# A nanobody interface with the molybdopterin synthase sulfur carrier subunit

The target was the molybdopterin synthase sulfur carrier subunit from a Phycisphaerae bacterium.

Target sequence: MAGDNITCTVLLFAKAAEVFGKRETQLTLPVQSTGNDLFGLLSEQVPEFAQLKCTCAIAVNKTLCSFETPIEDKAVVAILPPVSGG

Starting nanobody (both chains numbered sequentially): QVQLQQSGGGLVQAGGSLRLSCAASGRTDDIYVTGWFRQAPGKEREFVGGIFWDYDYPTYADSVRGRFTISRDDAKATVYLQMNSLKPEDTAVYYCATDYDYDGEPDDGEFDIWGQGTQVTVSS

Predicted complex (target, then binder):
């Protein structure tokens, strides 16, 4: 029965890590959750994070994907802002 | 300890192409991000582009977007800068640099290890 949760590891790069305060966190999300849902949950934890979405890419298990892609249980999800040269 | 060895520069006419290489040696497991920078005589060093080591997601400065491409070869621990449609304004010493993953603290974009530099000269 779909209604259970998935757990994923979120890797936060560059500005995303600075804003969130960590390079890595674990999230529990409902089954069928997407990158949009994941980003929303991070923004609930750190409100300033919401502003990053328009500049970040998302990768699931090292494959770049859209924010509409469902996240699999036990996935490693990377949030990738542009590389900054300082 | 890691070291960066650069190669591939030279003299080329406007409109031409060059590929720069940045080969990492030593303890490469901790490389977080590699960037390309350039410095023309009398000017400040500027960011050209960069790539997160484990991901195929490069970023470019506006001045080179669409003309330069960054790629990597994991087996050789090497990052490339493919420079196409070169202009005299692209004349500079090009540097690769890498940021190490220190202690798990949030990254602020500091580049700690630098290659030796390679001259690129674009004639009109």
């Amino acid at each position: 029965m779909a209604g259970d949760n998935i757990t994923c590891t979120v890797l936060l790069f560059a500005k995303a890590a600075e804003v969130f305060g960590k390079r890595e966190t674990q999230l529990t999300l409902p089954v069928q959750s997407t990158g949009n849902d994941l980003f929303g949950l991070l923004s609930e934890q750190v409100p300033e994070f919401a502003q990053l979405k328009c500049t970040c890419a998302i990768a699931v298990n090292k494959t770049l994907c859209s924010f509409e892609t469902p996240i699999e249980d036990k996935a490693v999800v990377a949030i990738l802002p542009p590389v900054s040269g300082g | 300890q890691v070291q960066l060895q650069q190669s591939g520069g030279g003299l080329v006419q406007a409109g031409g192409s060059l590929r720069l290489s940045c080969a990492a040696s030593g303890r490469t497991d901790d490389i977080y991000v590699t960037g390309w920078f350039r410095q023309a005589p009398g000017k400040e060093r500027e960011f050209v582009g960069g790539i997160f080591w484990d991901y195929d997601y490069p970023t470019y400065a506006d001045s080179v977007r669409g003309r330069f491409t960054i790629s990597r070869d994991d087996a050789k621990a090497t990052v490339y800068l493919q420079m196409n449609s070169l202009k005299p304004e692209d004349t500079a010493v090009y540097y690769c640099a890498t940021d190490y993953d220190y202690d798990g603290e949030p990254d602020d974009g500091e580049f700690d290890i630098w290659g030796q530099g390679t001259q690129v000269t674009v004639s009109s």

All structures and binding changes were computed from predicted interfaces, and none was measured.

## CDR2 aromatics and CDR3 near target S84

The first design combined Y55Q and D107W, and it was predicted to bind far more loosely than the starting nanobody. No reliable placement on the target was found. Binder Y55, in CDR2, had rested against target F13, A59, K62, A78 and L80, whereas D107, in CDR3, had only grazed target A14 and E18. Replacing an aromatic ring with a polar amide on that largely hydrophobic patch was a plausible cause, although the bulky tryptophan may also have interfered.

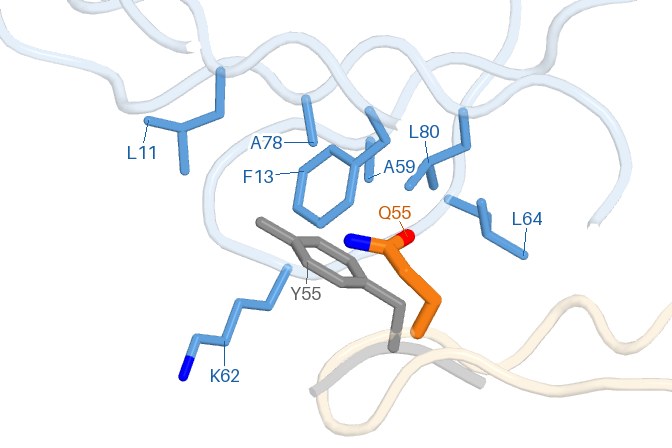
Y55Q overlaid on the earlier pose, with the old side chain in gray, the new one in orange and target residues including F13, A59, K62 and L80 in blue. These views use one predicted model apiece and draw its polar contacts as dashes; some don't hold up in repeat predictions, and the text doesn't count them.

Under G109N, predicted binding was better, and this design became the incumbent. The CDR3 glycine had scarcely reached target S84, while the asparagine hydrogen-bonded to its backbone. Neighbouring binder D108 also gained contact with target K15 and a backbone hydrogen bond to target E18, despite approaching that residue's like charge. The benefit may therefore have come from how this stretch of loop settled once position 109 had a side chain.

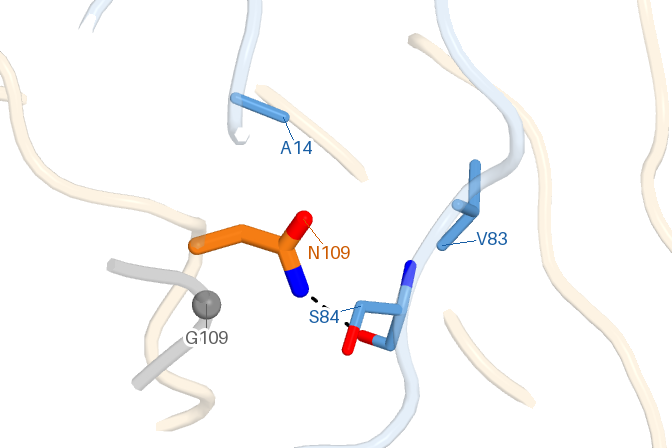
G109N beside target A14, V83 and S84.

Relative to the incumbent, F52Y with F111Y made the modelled interaction stronger, and both mutations were carried forward. Binder Y52 kept the phenylalanine's contacts with target F13, A14, L80 and V83 and added a hydrogen bond to the backbone of target P81. Binder Y111 likewise stayed against target G85 and bonded to the backbone of target S84, a residue that also gained hydrogen bonds from binder D108 and N109. Tyrosine appeared to suit these sites because it preserved the ring while offering a hydroxyl to exposed backbone, though the share of each mutation was unresolved.

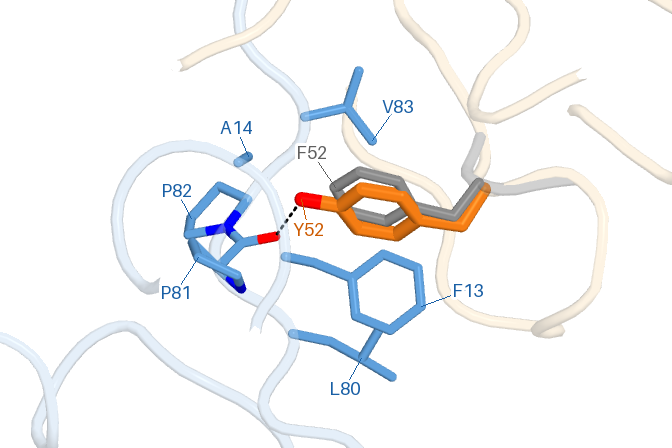
F52Y among target F13, A14, L80, P81 and V83.

When Y52V was paired with N109V, predicted binding got worse. Binder V52 only brushed target L80 and V83, giving up the ring's broad contact and the bond to target P81. Binder V109 lacked the asparagine's hydrogen bonding to target S84, and binder Y32 lost a bond to target R23. Valine is short and has no polar group, so it probably could not span the space that tyrosine had filled, but either mutation could have contributed.

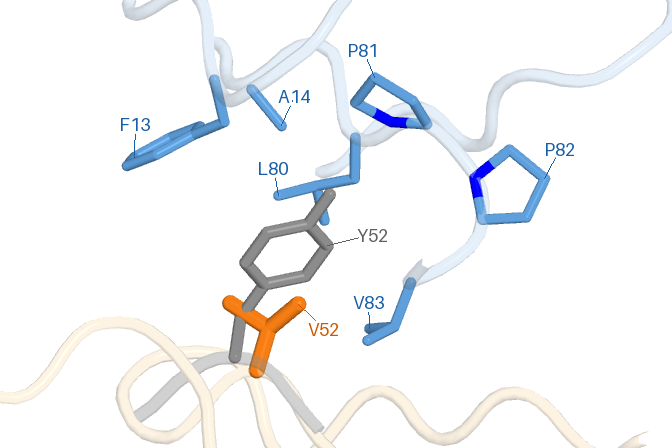
Y52V with target F13, L80, P81 and V83.

The next design carried D108S alone and was predicted to bind about as tightly as the incumbent, which was retained. Binder D108 had touched target A14 and K15 and hydrogen-bonded to target K15, E18 and S84, whereas serine made only marginal contact with target E18. The bond from binder Y32 to target R23 also disappeared. Relief of the repulsion between the aspartate and target E18 may have offset these losses, or the polar contacts may have been worth little.

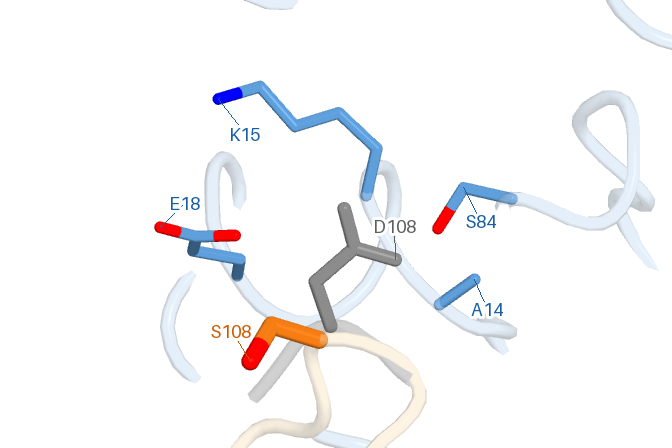
D108S near target A14, K15, E18 and S84.

## Positions 50 and 52 around target V83

With G50K, computed binding was far worse. The CDR2 glycine had lain just within reach of target V83, and the lysine design could not be positioned with confidence. Although glycine contributed almost no contact, it probably left room for the target's C-terminal tail, which a long, charged side chain would obstruct.

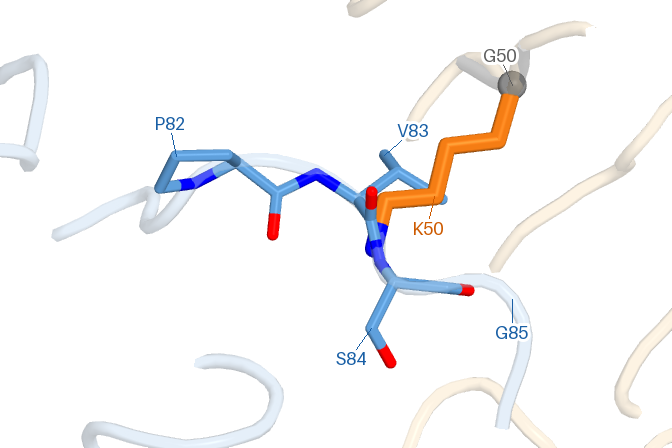
G50K overlaid on the earlier pose beside target P82, V83, S84 and G85.

Together, Y52L, D54Y and G104Q made the predicted interaction much weaker than the incumbent's. Binder L52 retained target L80 and V83 but lost F13, A14 and P81. Binder Y54 reached target L11, K62 and A78, where the aspartate had only skimmed K62, and binder Q104 found no stable partner in place of glycine's faint contact with target R23. Elsewhere, binder Y32, Y55 and Y57 lost interactions with target R23, F13 and A57, respectively. The added ring at position 54 apparently could not make up for the disruption of the existing aromatic contacts.

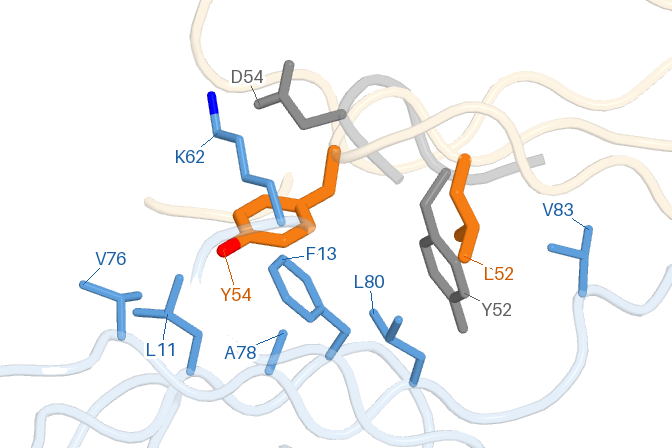
Y52L and D54Y with target L11, F13, K62, A78, L80 and V83.

For Y52L combined with D108Y, modelled binding got far worse. Leucine again reached only target L80 and V83. Binder Y108 lay against target F13 and A14 but lacked the aspartate's hydrogen bonds. Binder N109 gained packing against target S84, while binder Y32 and E105 lost their bonds to target R23 and binder P106 left target A17. Because serine had been tolerated at position 108, Y52L was the likelier cause, although a large ring at 108 could have carried its own cost.

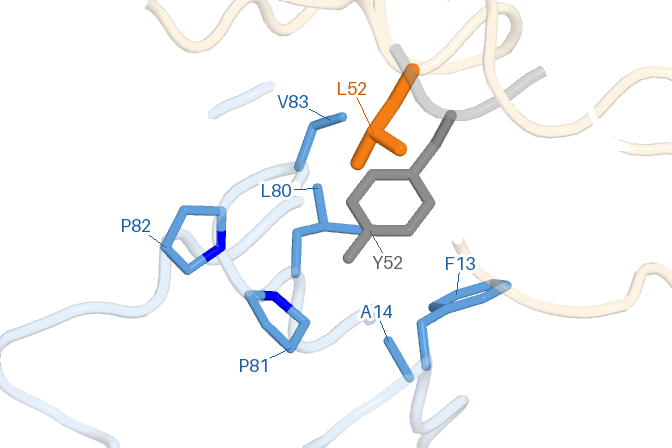
Y52L beside target F13, A14, L80, P81 and V83.

## Contacts along the target's C-terminal tail

N109D gave a design predicted to bind about as tightly as the incumbent, and it was not adopted. The aspartate gave up the asparagine's hydrogen bonding to target S84 and made only glancing contact with target A14, S84 and G86. Binder D108 lost interactions with target K15 and S84, as did binder Y32 with target R23. The unchanged outcome suggested that these interactions were dispensable.

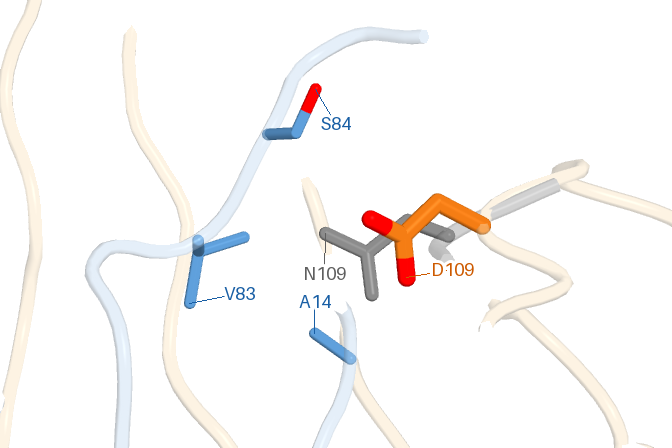
N109D near target A14, V83 and S84.

Under N109L, predicted binding was essentially unaffected, and N109 stayed. Leucine exchanged the hydrogen bonding to target S84 for nonpolar contact with target A14 and V83, while binder E105 and D108 lost bonds to target R23 and S84, respectively. Asparagine, aspartate and leucine thus fared alike, and glycine had fared worse than asparagine. Having a side chain of about this size seemed to matter more than its polarity.

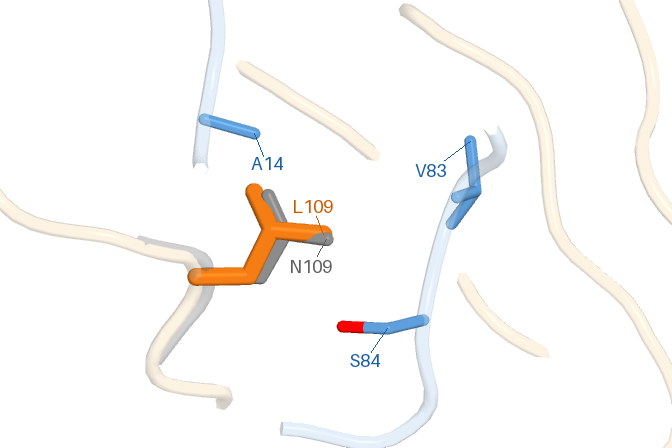
N109L near target A14, V83 and S84.

Compared with the incumbent, Y32F, Y52L and T59D made the computed interaction far weaker. Binder F32, in CDR1, kept target F13 but lost the tyrosine's hydrogen bonds to target A14 and R23, and binder L52 was again confined to target L80 and V83. Binder D59 remained against target P82 and V83 but bonded to S84 instead of the V83 backbone.

The nanobody also shifted on the target. Its D54 formed a salt bridge with target K62 and its Y102 reached target A14 and P82, but its V33 left target V83 and its framework residues F37 and F47 left target G85. The new contacts seemed a poor exchange for the original hold on the tail, and no single mutation could be held responsible.

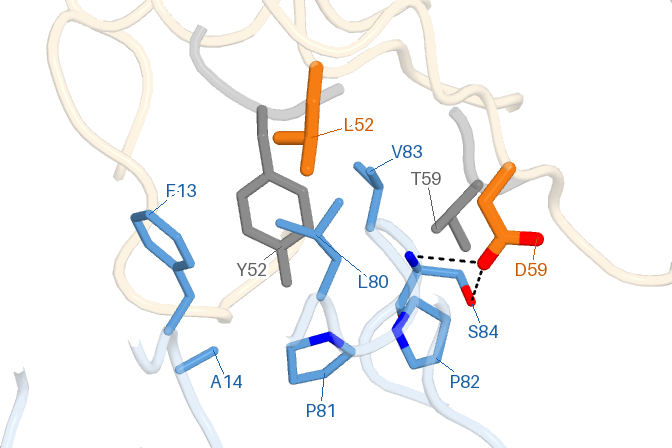
Y52L and T59D with target F13, L80, P82, V83 and S84.

When it came to Y52V, Y55W and T59M, predicted binding got far worse. No dependable pose emerged, so the new contacts could not be assessed. The mutations removed the binder Y52 ring, enlarged the ring facing target F13 and L80 at position 55, and replaced the threonine that had bonded to the backbone of target V83. Any of these could have spoiled the fit of CDR2.

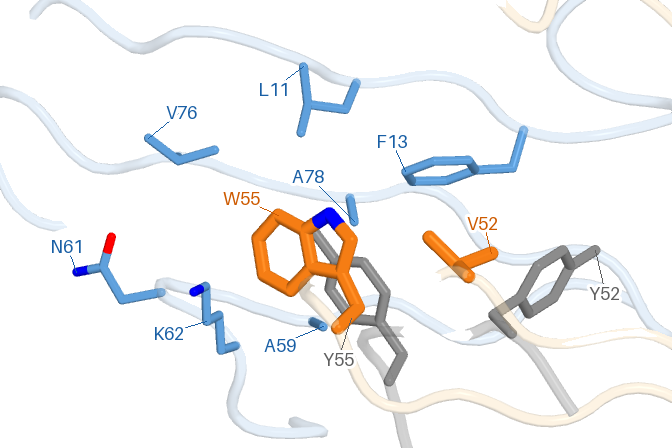
Y55W and Y52V with target L11, F13, A59, K62 and A78.

## CDR3 between the target helix and tail

A design bearing V33T, G104Y and P106S was predicted to bind more tightly than the incumbent and replaced it, carrying all three mutations forward. Binder T33 touched target V83 as valine had. Binder Y104 lay against target A17 and E18 in the helix and R23 in the following loop, where glycine had hardly reached R23. Binder S106 gave up the proline's contacts with target A17, G21 and K22.

Nearby, target R23 gained a hydrogen bond with the backbone of binder Y102 and lost those with binder Y32 and E105. Binder D107 moved against the like-charged target E18, and binder D108 left target A14. The new ring, able to cover alanine and the aliphatic parts of charged side chains, was a plausible source of the gain, but it was not tested alone.

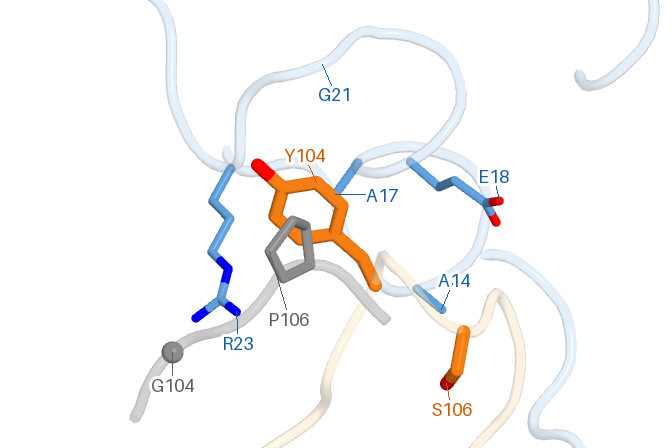
G104Y and P106S near target A17, E18, G21 and R23, with the old binder overlaid on the new pose.

Under Y52L, Y102P and N109G, modelled binding was far worse. Binder L52 retained only target L80. Binder P102 lost the tyrosine's contact with target A14 and its backbone bond to target R23, and binder G109 no longer bonded to target S84. Binder Y32 also lost its bond to the target A14 backbone. With contacts stripped from all three CDRs, and proline possibly distorting CDR3, the penalty probably had several sources.

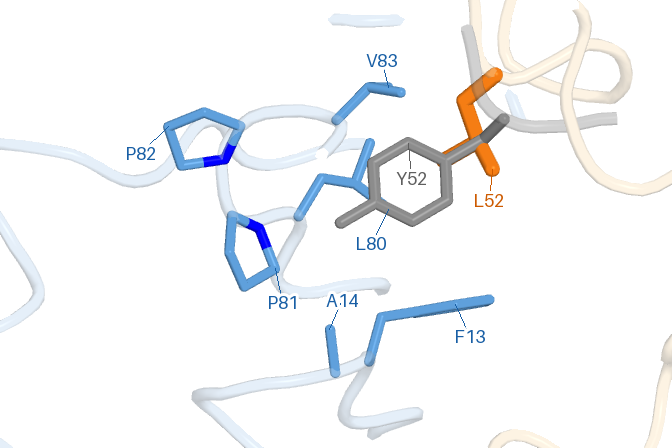
Y52L among target F13, L80, P81 and V83.

Relative to the incumbent, Y111D made the predicted interaction weaker. The tyrosine had covered target G85 and bonded to the backbone of target S84, whereas the aspartate made no lasting contact. Binder D107 and D108 also drew away from target E18 and G86, respectively. This single mutation supported a role for Y111, most likely because its long aromatic side chain reached a part of the tail that a short carboxylate could not.

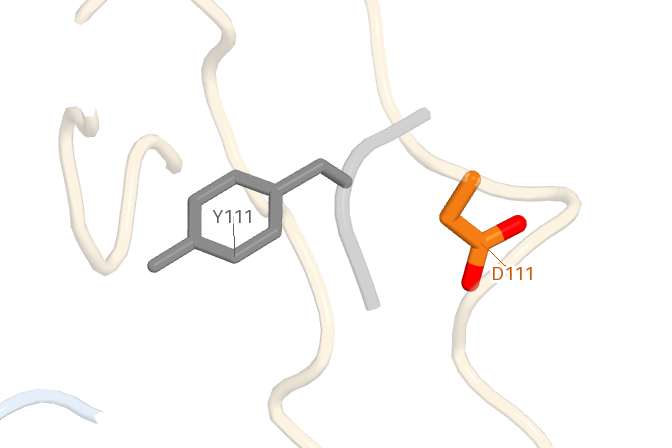
Y111D, with the old binder overlaid on the new pose and no target residue near enough to be drawn.

## CDR2 and position 104

In the case of Y55D, D56L and Y57V, computed binding got far worse, and the complex had no well-defined arrangement. Binder Y55 and Y57 had together covered a surface that included target F13, A57, A59, L64, A78 and L80, while binder D56 had only skirted target L64. A carboxylate and a small valine were probably poor replacements for rings on this nonpolar face, and leucine at position 56 did not rescue the design.

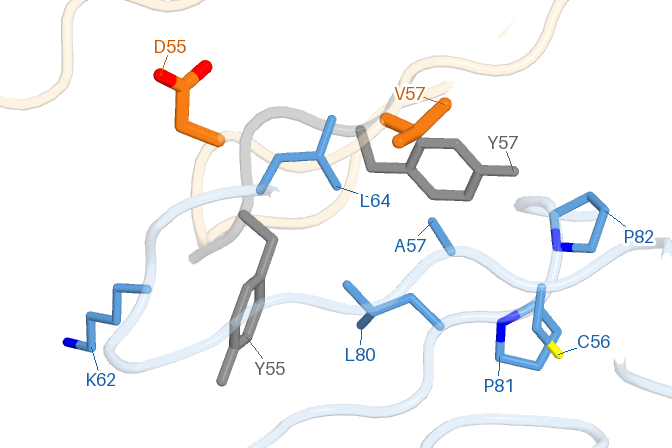
Y57V and Y55D with target A57, K62, L64 and L80.

The combination of T33V, Y52L and Y104D was predicted to be a far looser binder than the incumbent. Binder V33 kept the contact with target V83, but binder L52 lost target F13 and P81, and binder D104 lost target A17 and E18 and only grazed R23. Binder Y32 again lost its bond to target A14. Valine had occupied position 33 in earlier incumbents, so the removal of the tyrosines was the more likely explanation.

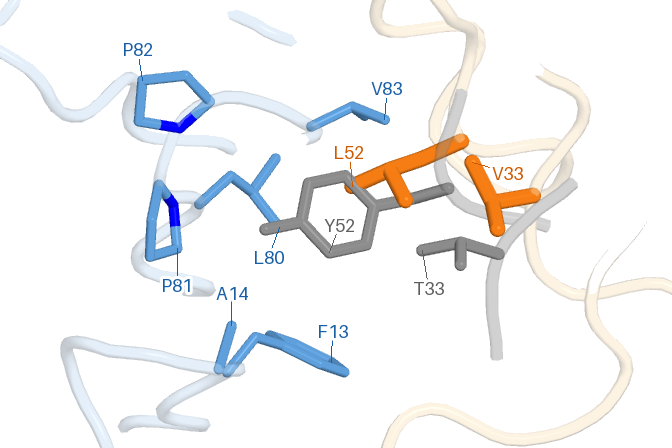
Y52L and T33V beside target F13, L80, P81 and V83.

With G50T, predicted binding was worse. Threonine hydrogen-bonded to the backbone of target V83, which glycine had scarcely contacted, and binder D54 and D101 gained salt bridges with target K62 and R23, respectively. However, binder T33 and F47 both lost their packing against target V83. Even a small side chain appeared to lift that valine from its seat, at a cost that the added polar contacts did not repay.

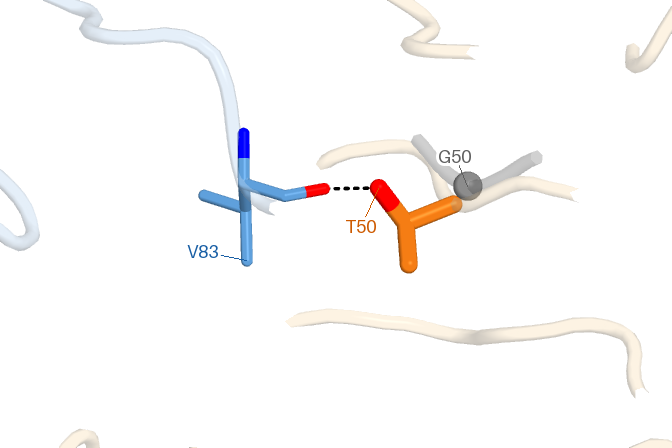
G50T next to target V83.

Set against the incumbent, G50F with Y104D made the modelled interaction far weaker. No trustworthy pose was obtained. Phenylalanine put bulk where glycine had adjoined target V83, and aspartate removed the ring that had covered target A17, E18 and R23. Crowding at position 50 would agree with the lysine and threonine results, although Y104D may have added to the loss.

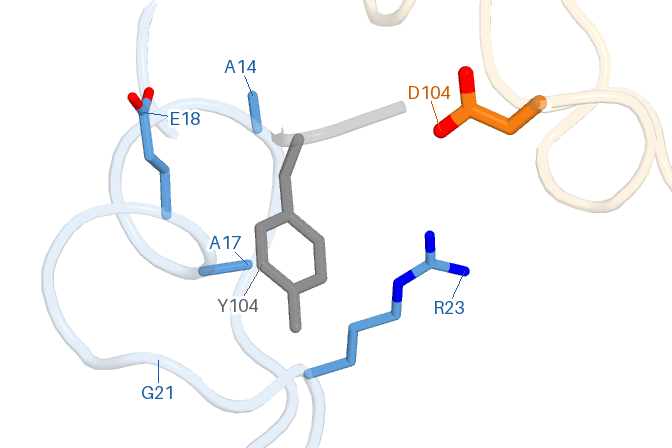
Y104D overlaid on the earlier pose near target A17, E18, G21 and R23.

## The whole interface

The best design overall carried V33T, F52Y, G104Y, P106S, G109N and F111Y. Its interface was modelled with confidence, and it was predicted to bind far better than the starting nanobody.

Final sequence: QVQLQQSGGGLVQAGGSLRLSCAASGRTDDIYTTGWFRQAPGKEREFVGGIYWDYDYPTYADSVRGRFTISRDDAKATVYLQMNSLKPEDTAVYYCATDYDYDYESDDNEYDIWGQGTQVTVSS

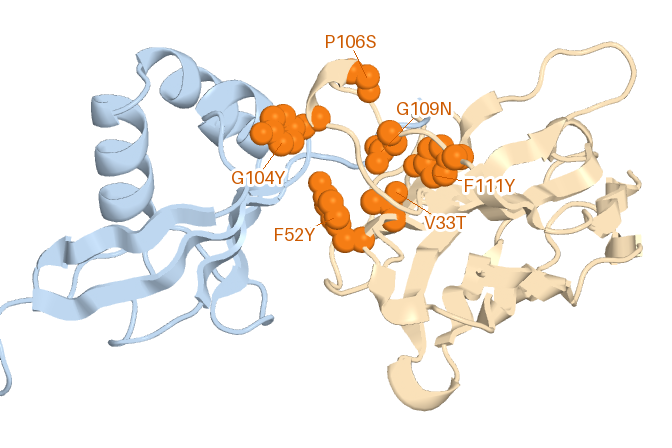
The final complex, with the target in pale blue, the binder in pale orange and side chains that differ from the start as orange spheres.

The predictions favored aromatic cover for the target's nonpolar face around F13 and L80, supplied by binder Y32, Y52, Y55 and Y57. Tyrosine looked especially suitable where it could also bond to target backbone, as at binder positions 32, 52 and 111. Every design with leucine or valine at 52, or with Y55 replaced, was predicted to bind worse, although each carried other mutations. Tyrosine at binder position 104, facing the target helix, belonged to a favorable combination.

Along the target's tail, the predictions favored glycine at binder position 50, apparently leaving target V83 room to sit against binder T33, F47, Y52 and T59 while binder F37, F47 and Y111 met target G85. Binder position 109 did well with a medium-sized side chain, polar or not, and position 108 tolerated serine. The changes to avoid were adding a side chain at position 50 and replacing the interface tyrosines with smaller aliphatic or charged residues, even when new hydrogen bonds or salt bridges appeared elsewhere.